The target is Carboxypeptidase regulatory-like domain-containing protein, from Nitrosomonadaceae.

Target sequence: MKIQSKISLIAITFTCIFSTLSFAEENPSLPPVQTQGQTQFISGGIGKDESEAILKARGSWSLMLELTQAADPRARYISDVQITIKDELNNTVLDTTVEGPYLLVKLPAGKYSLDATYNATTLHRKFNLQKGPSEKVTLVWPAAKKD

Starting minibinder: MIEYALEIHKMPNDLPGAIKNETYYGLKLYKYENGKLVKSKAIFFYIDKKLPEGKIFDLEEAKDFLKFLIKFFKEKSKNEEYIKEFEEALKDLN

Predicted structure:
């Protein structure tokens, strides 16, 4: 009588363990893709690994916002920017607060308006997204007011 | 029950006008209510001192660290915008 069934059972158990570990190796540095209506977006960029993951992913996204402020001695990243994007029919396609200096948004080609608010200062932009390459928009708030 | 934590992250130093011998950091502050995360805030700054990356600060450690940063930048007589943000964060922890 052979003991081949015991060997087969051990191999199956070992394979299951390796399969479970494979799920843990998905891109852990990229923030989760979020959805608002039909609009997918990623917000983040706090820390070098997260920032690099977003920058690496941007080519697959129609729009990237980089959020900065003029400051002494030099410009700095900012966070907690309130973003509202509307299409040319004035429908809101995204309304969110960005949890870092970067926002990736997936939008169809077309014309859009952007309102971006940081510390009670709102910047306004209009942009026309083309088919094909992603577009990066850097927003620069003025330096903080002196009291 | 309200609880706070602070993390320190090293940022890429890619913005124009790099300052020699400075490291770019982001502080991320978390606020929890009844065990649920309800708010986070980030403060970004350049400093010519190495900070303890990866440390998670509890409330009292976070207060002490913010007080250290406020003192550090006041002694340089520069970076009033950083001081303002650190002071606002410190008020939020009280």
């Amino acid at each position: 009588m052979k003991i081949q069934s015991k060997i087969s059972l051990i191999a199956i158990t070992f394979t299951c363990i390796f399969s479970t570990l494979s799920f843990a190796e998905e891109n852990p540095s990229l923030p989760p893709v979020q959805t608002q209506g039909q609009t997918q977006f990623i917000s983040g960029g706090i820390g070098k690994d997260e920032s690099e993951a977003i920058l690496k992913a941007r080519g697959s996204w129609s729009l990237m916002l980089e959020l900065t402020q003029a400051a002494d001695p030099r410009a700095r990243y900012i966070s907690d920017v309130q973003i509202t994007i509307k299409d040319e029919l004035n429908n809101t396609v995204l309304d969110t607060t960005v949890e870092g200096p970067y926002l990736l948004v997936k939008l169809p080609a077309g014309k859009y308006s952007l309102d971006a608010t940081y510390n009670a200062t709102t910047l306004h932009r209009k942009f026309n997204l083309q088919k094909g390459p992603s577009e990066k928009v850097t927003l620069v708030w003025p330096a903080a007011k002196k009291d | 029950m309200i609880e706070y934590a602070l993390e320190i992250h090293k940022m890429p130093n890619d913005l124009p006008g790099a300052i020699k011998n400075e490291t770019y950091y982001g502080l991320k502050l978390y606020k929890y209510e009844n065990g649920k995360l309800v708010k986070s805030k980030a403060i970004f700054f350049y400093i010519d001192k190495k900070l303890p990356e990866g440390k998670i600060f509890d409330l009292e450690e976070a207060k002490d660290f913010l007080k250290f940063l406020i003192k550090f930048f006041k002694e340089k007589s520069k970076n009033e915008e950083y001081i303002k943000e650190f002071e606002e964060a410190l008020k939020d922890l009280n």

All structures and binding outcomes here are computational predictions, not measurements.

## Variant 1: I to P at position 19

The binder bearing I to P at position 19 is predicted to stick worse than the starting design. Loop residue I19 rests against target P73 and R74; proline keeps only R74. Binder G17 and Y46 also lose their hydrogen bonds to the target, suggesting that proline's rigid backbone distorts this area.

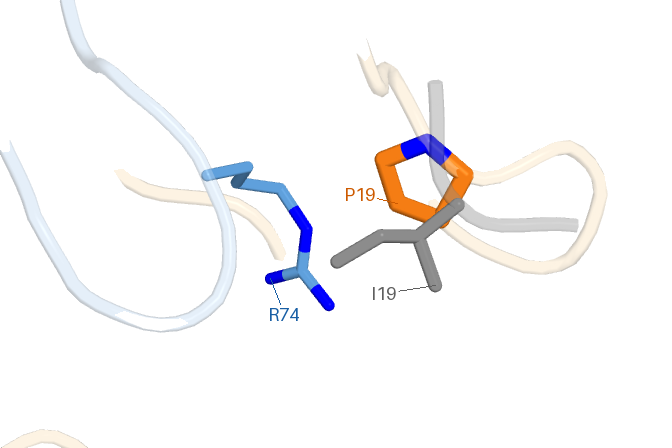
I to P at position 19 beside target R74, with the old side chain gray, the new orange and the target blue. Only one of the repeated predictions is pictured each time, with dashes for its possible hydrogen bonds; some don't hold up in repeat predictions, and the text doesn't count them.

## Variant 2: E to R at position 80

Against the running best, E to R at position 80 computes as roughly flat for binding. The helical glutamate only grazes target K146, and arginine finds no steady partner. Binder Y46 loses its hydrogen bond to target R74 at no evident cost.

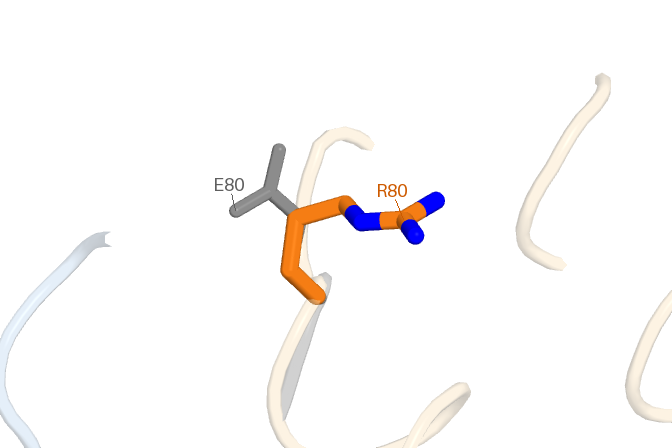
E to R at position 80, with no target residue near enough to draw.

## Variant 3: M to F at position 11

With M to F at position 11, the predicted grip is far looser than before. Loop residue M11 nestles against target I46, G47 and Y77, while the variant cannot be placed confidently. A rigid ring probably cannot fit where the flexible methionine does.

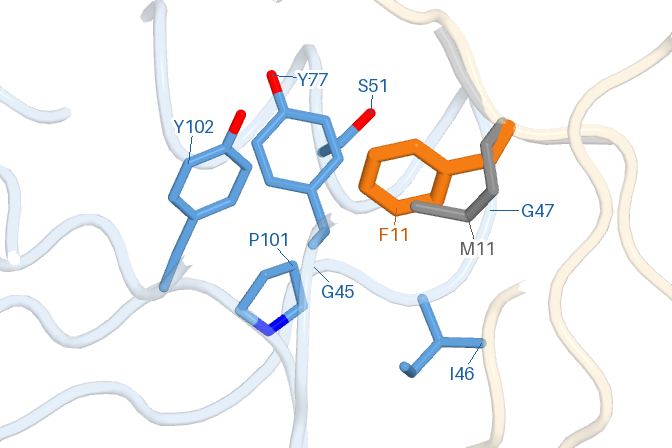
M to F at position 11, among target residues including I46, G47 and Y77.

## Variant 4: K to R at position 10

When K to R at position 10 is applied, binding should stay about the same. Either residue bonds to target K48 backbone to backbone, which needs no particular side chain, and the positive charge is retained. Binder G17 loses its hydrogen bond to target R74.

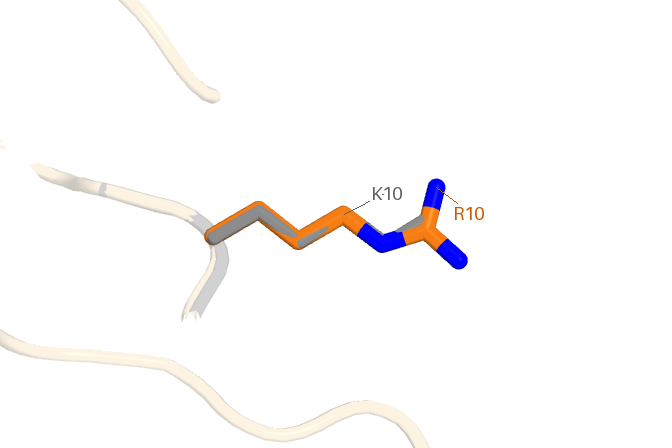
K to R at position 10, with no target residue near enough to draw.

## Variant 5: E to A at position 80

In the model, the variant with E to A at position 80 seems to bind about as strongly as the running best. The faint contact with target K146 goes, as do the hydrogen bonds from binder G17 and Y46 to target R74, so these look dispensable.

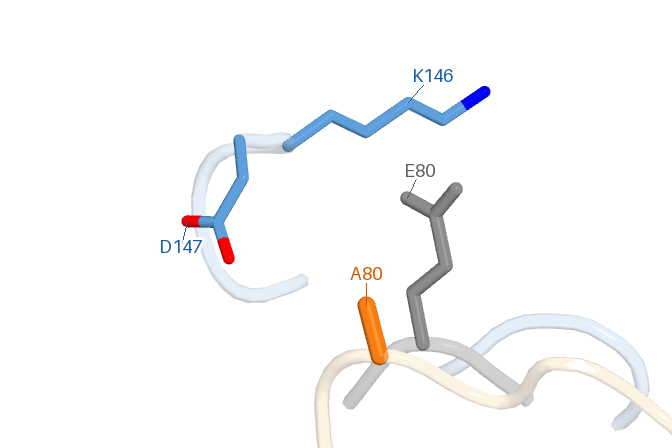
E to A at position 80, with target K146 and D147.

## Variant 6: F to W at position 44

The binder bearing F to W at position 44 is predicted to stick far worse than the running best. From its strand, F44 lies against target I46, Y77, I78, S79 and P101. Tryptophan yields no reliable bound arrangement, perhaps because this largely hydrophobic patch has no room for a larger ring system.

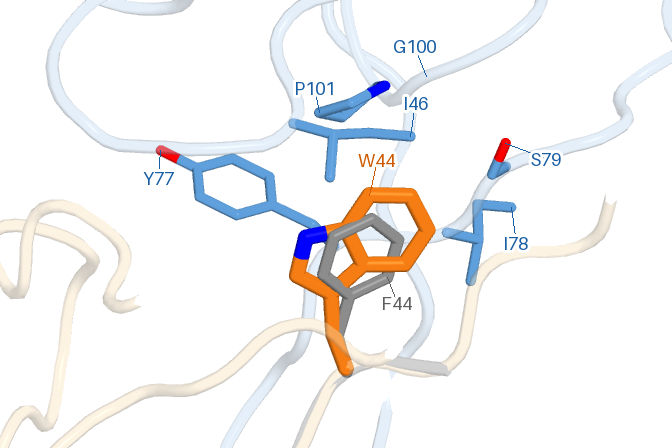
F to W at position 44, with target I46, Y77, I78, S79, G100 and P101.

## Variant 7: A to R at position 18

The computed effect of A to R at position 18 is essentially neutral. Both residues merely brush target R74, so this loop position appears too peripheral for added size or charge to matter.

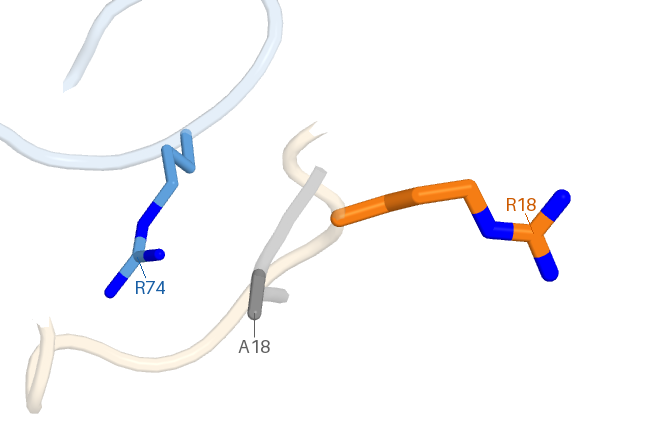
A to R at position 18, beside target R74.

## Variant 8: K to H at position 84

With K to H at position 84, the modelled grip is about as tight as before. K84 forms a salt bridge with target D147, whereas histidine makes no lasting contact. That bridge apparently contributes little.

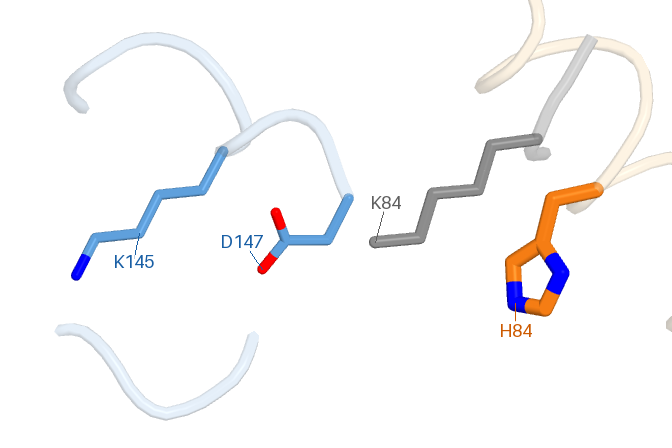
K to H at position 84, with target K145 and D147.

## Variant 9: Y to Q at position 46

When Y to Q at position 46 is applied, binding is expected to weaken. Like tyrosine, glutamine touches and hydrogen-bonds to target R74, but it misses the bond to the target's A75 backbone. Binder G17 also loses its bond to R74. Since that loss was harmless earlier, the A75 bond or the ring itself likely matters more.

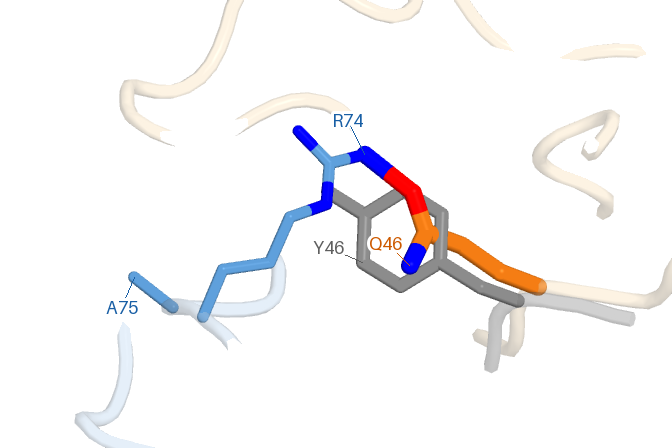
Y to Q at position 46, with target R74 and A75.

## Variant 10: K to E at position 10

The variant with K to E at position 10 seems, by prediction, to bind more strongly than the running best. Glutamate keeps the backbone bond to target K48 and adds packing and a salt bridge with it. Opposite charge plausibly explains why glutamate helps where arginine does not.

The binder also shifts: its D14 gains a hydrogen bond to target Y77, while its A42 and E81 ease away from target I46 and A144, respectively. This change is carried forward.

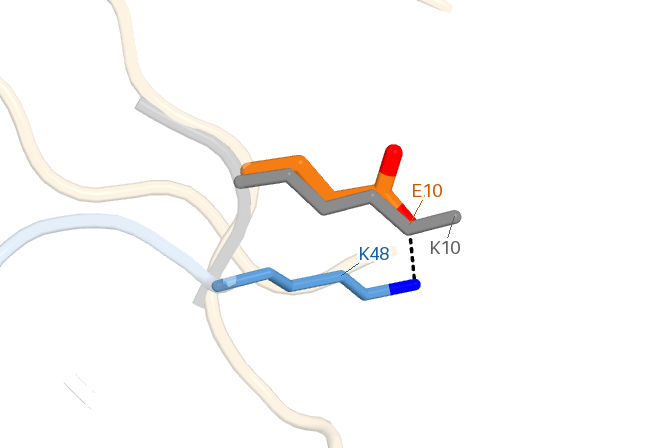
K to E at position 10, beside target K48.

## Variant 11: M to S at position 11

The binder bearing M to S at position 11 is predicted to stick far worse than the new running best. Methionine sits against target I46 and Y77; with serine, no dependable placement emerges. A small polar group presumably cannot cover that hydrophobic surface.

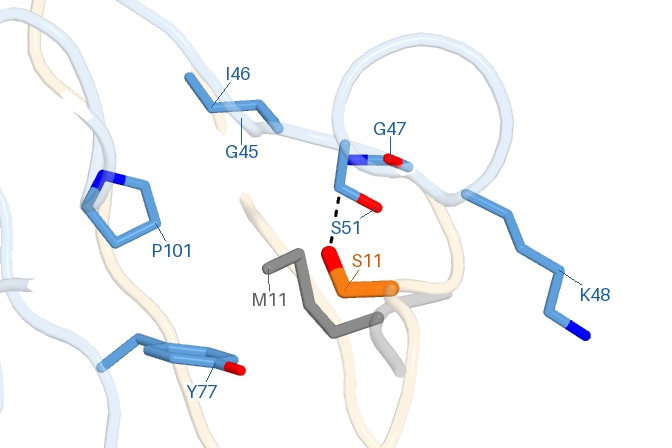
M to S at position 11, among target residues including I46 and Y77.

## Variant 12: F to L at position 68

Compared with the running best, F to L at position 68 computes as about level for binding. The binder repositions, but neither residue at this helix position touches the target consistently.

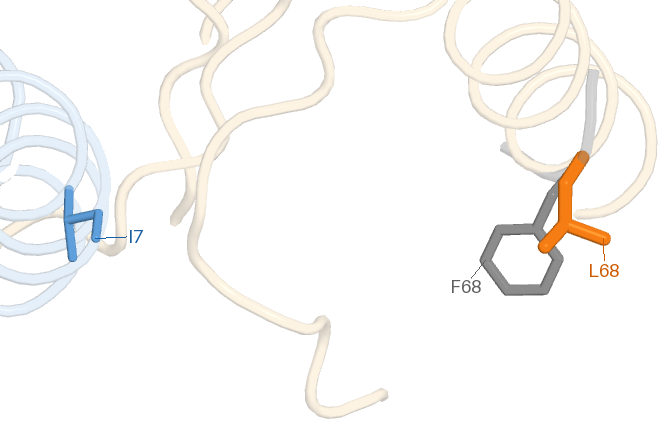
F to L at position 68, with target I7.

## Variant 13: E to D at position 81

With E to D at position 81, the predicted grip hardly differs. Glutamate skims target A71, D72 and A144, and the shorter aspartate skims K146 instead, so the contact is marginal either way.

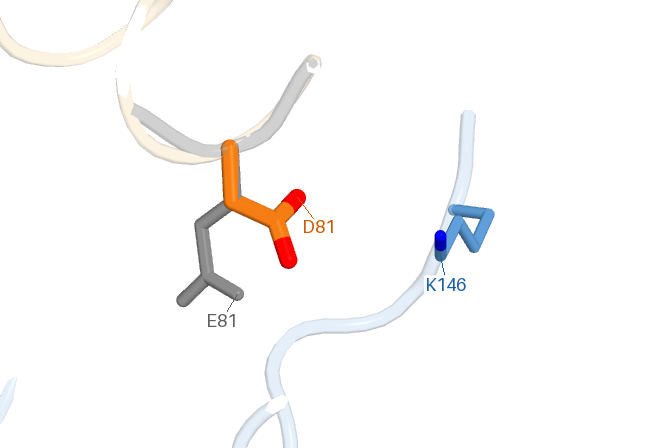
E to D at position 81, beside target K146.

## Variant 14: L to F at position 15

When L to F at position 15 is applied, binding is expected to hold roughly steady. Phenylalanine keeps leucine's contacts with target A75, R76 and Y77 and also reaches T68. Binder F44 gains a backbone hydrogen bond to target R76, while binder D14 loses its bond to Y77. The ring seems to fit without net benefit.

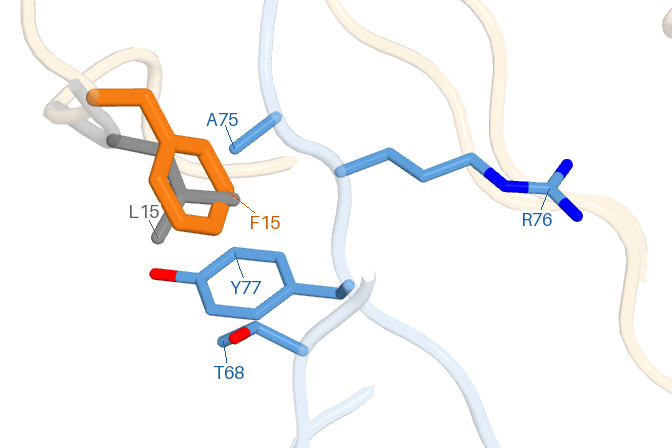
L to F at position 15, with target T68, A75, R76 and Y77.

## Variant 15: Y to Q at position 24

In the model, the variant with Y to Q at position 24 binds far more strongly than the running best. Both strand residues lean on target R76 and Y77 and hydrogen-bond to the Y77 backbone, so their own contacts do not explain the gain.

The binder does resettle. Its F44 gains a backbone hydrogen bond to target R76, its Y46 meets R76, and its E81 returns to target A144, while its D14 lets go of Y77. The slimmer glutamine may allow better overall seating. This change is carried forward alongside E10.

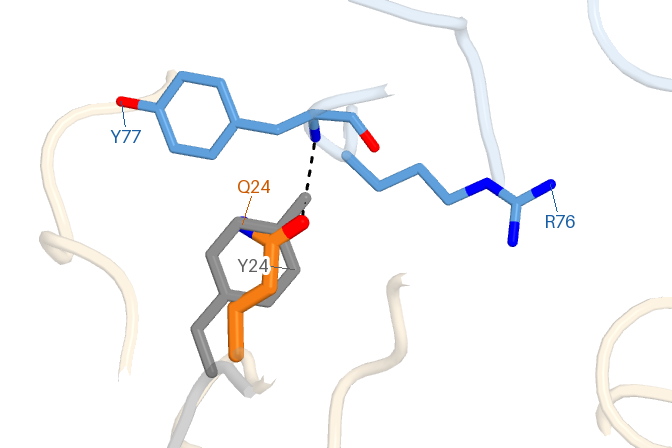
Y to Q at position 24, with target R76 and Y77.

## Variant 16: A to I at position 42

The computed effect of A to I at position 42 is negative for binding. In the running best, A42 makes a backbone hydrogen bond to target D80. Isoleucine contacts target I46 instead, the binder moves, and its K28 loses contact with I46. The branched side chain may push the binder out of position.

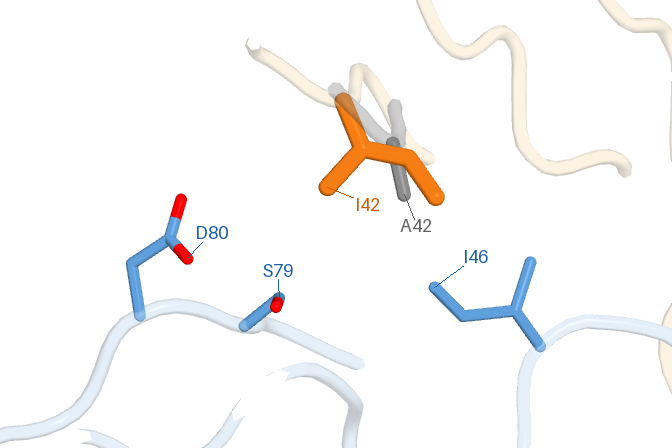
A to I at position 42, with target I46, S79 and D80.

## Variant 17: I to K at position 19

With I to K at position 19, the modelled grip is much as before. Isoleucine touches target P73, while lysine lies along R74, where packing may offset repulsion between like charges. This tolerance suggests that proline's earlier cost came from its backbone constraints.

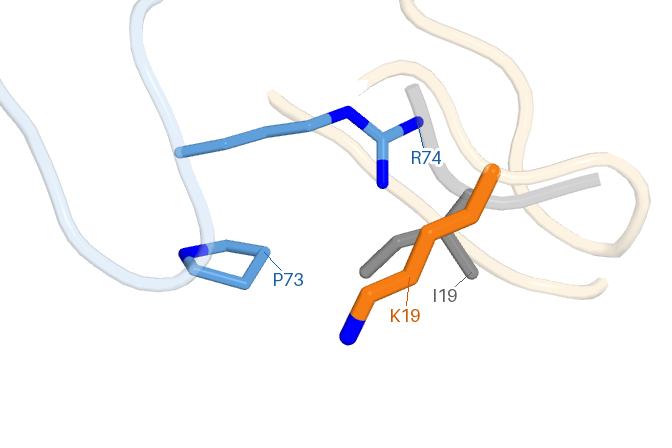
I to K at position 19, with target P73 and R74.

## Variant 18: M to L at position 11

When M to L at position 11 is applied, binding is predicted to weaken. Both residues touch target I46 and Y77, so the contacts alone do not explain it. Branched leucine may fit less closely than unbranched methionine.

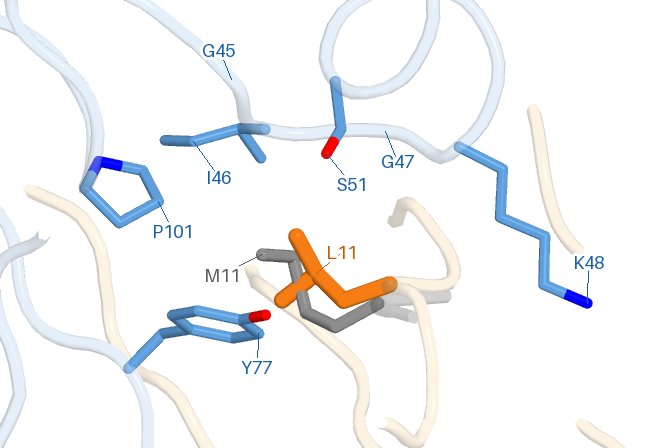
M to L at position 11, among target residues including I46 and Y77.

## What the predictions favor

The best design combines K to E at position 10 with Y to Q at position 24. It is predicted to bind far better than the start, with a confidently modelled interface.

Final sequence: MIEYALEIHEMPNDLPGAIKNETQYGLKLYKYENGKLVKSKAIFFYIDKKLPEGKIFDLEEAKDFLKFLIKFFKEKSKNEEYIKEFEEALKDLN

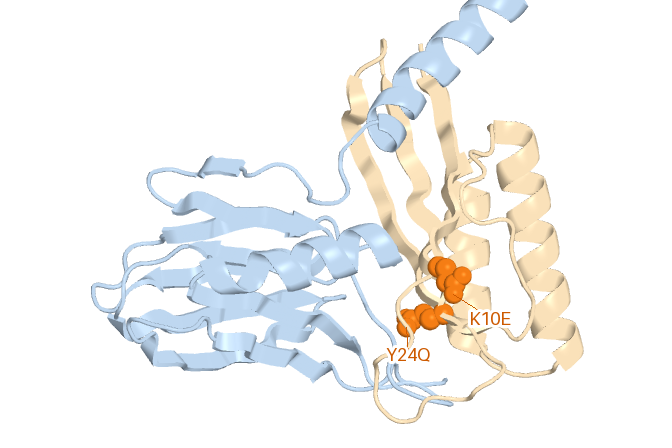
The final complex, with the target pale blue, the binder pale orange and the changed side chains, E10 and Q24, as orange spheres.

The predictions favor a binder that fits closely against the target loops around I46 and R74 to Y77. Binder M11 and F44 appear to be the hydrophobic anchors. Keep methionine at 11, where leucine is worse and phenylalanine or serine far worse, and avoid enlarging F44 to tryptophan.

Around those anchors, the binder does best with an acidic residue at 10 facing target K48, glutamine at 24 bonding to the target's Y77 backbone, and tyrosine at 46 reaching the target's A75 backbone. Position 15 accepts either hydrophobic residue tried, leucine or phenylalanine. Keep position 42 small and avoid proline at 19. The changes tried at binder positions 18, 68, 80, 81 and 84 make little difference to predicted binding.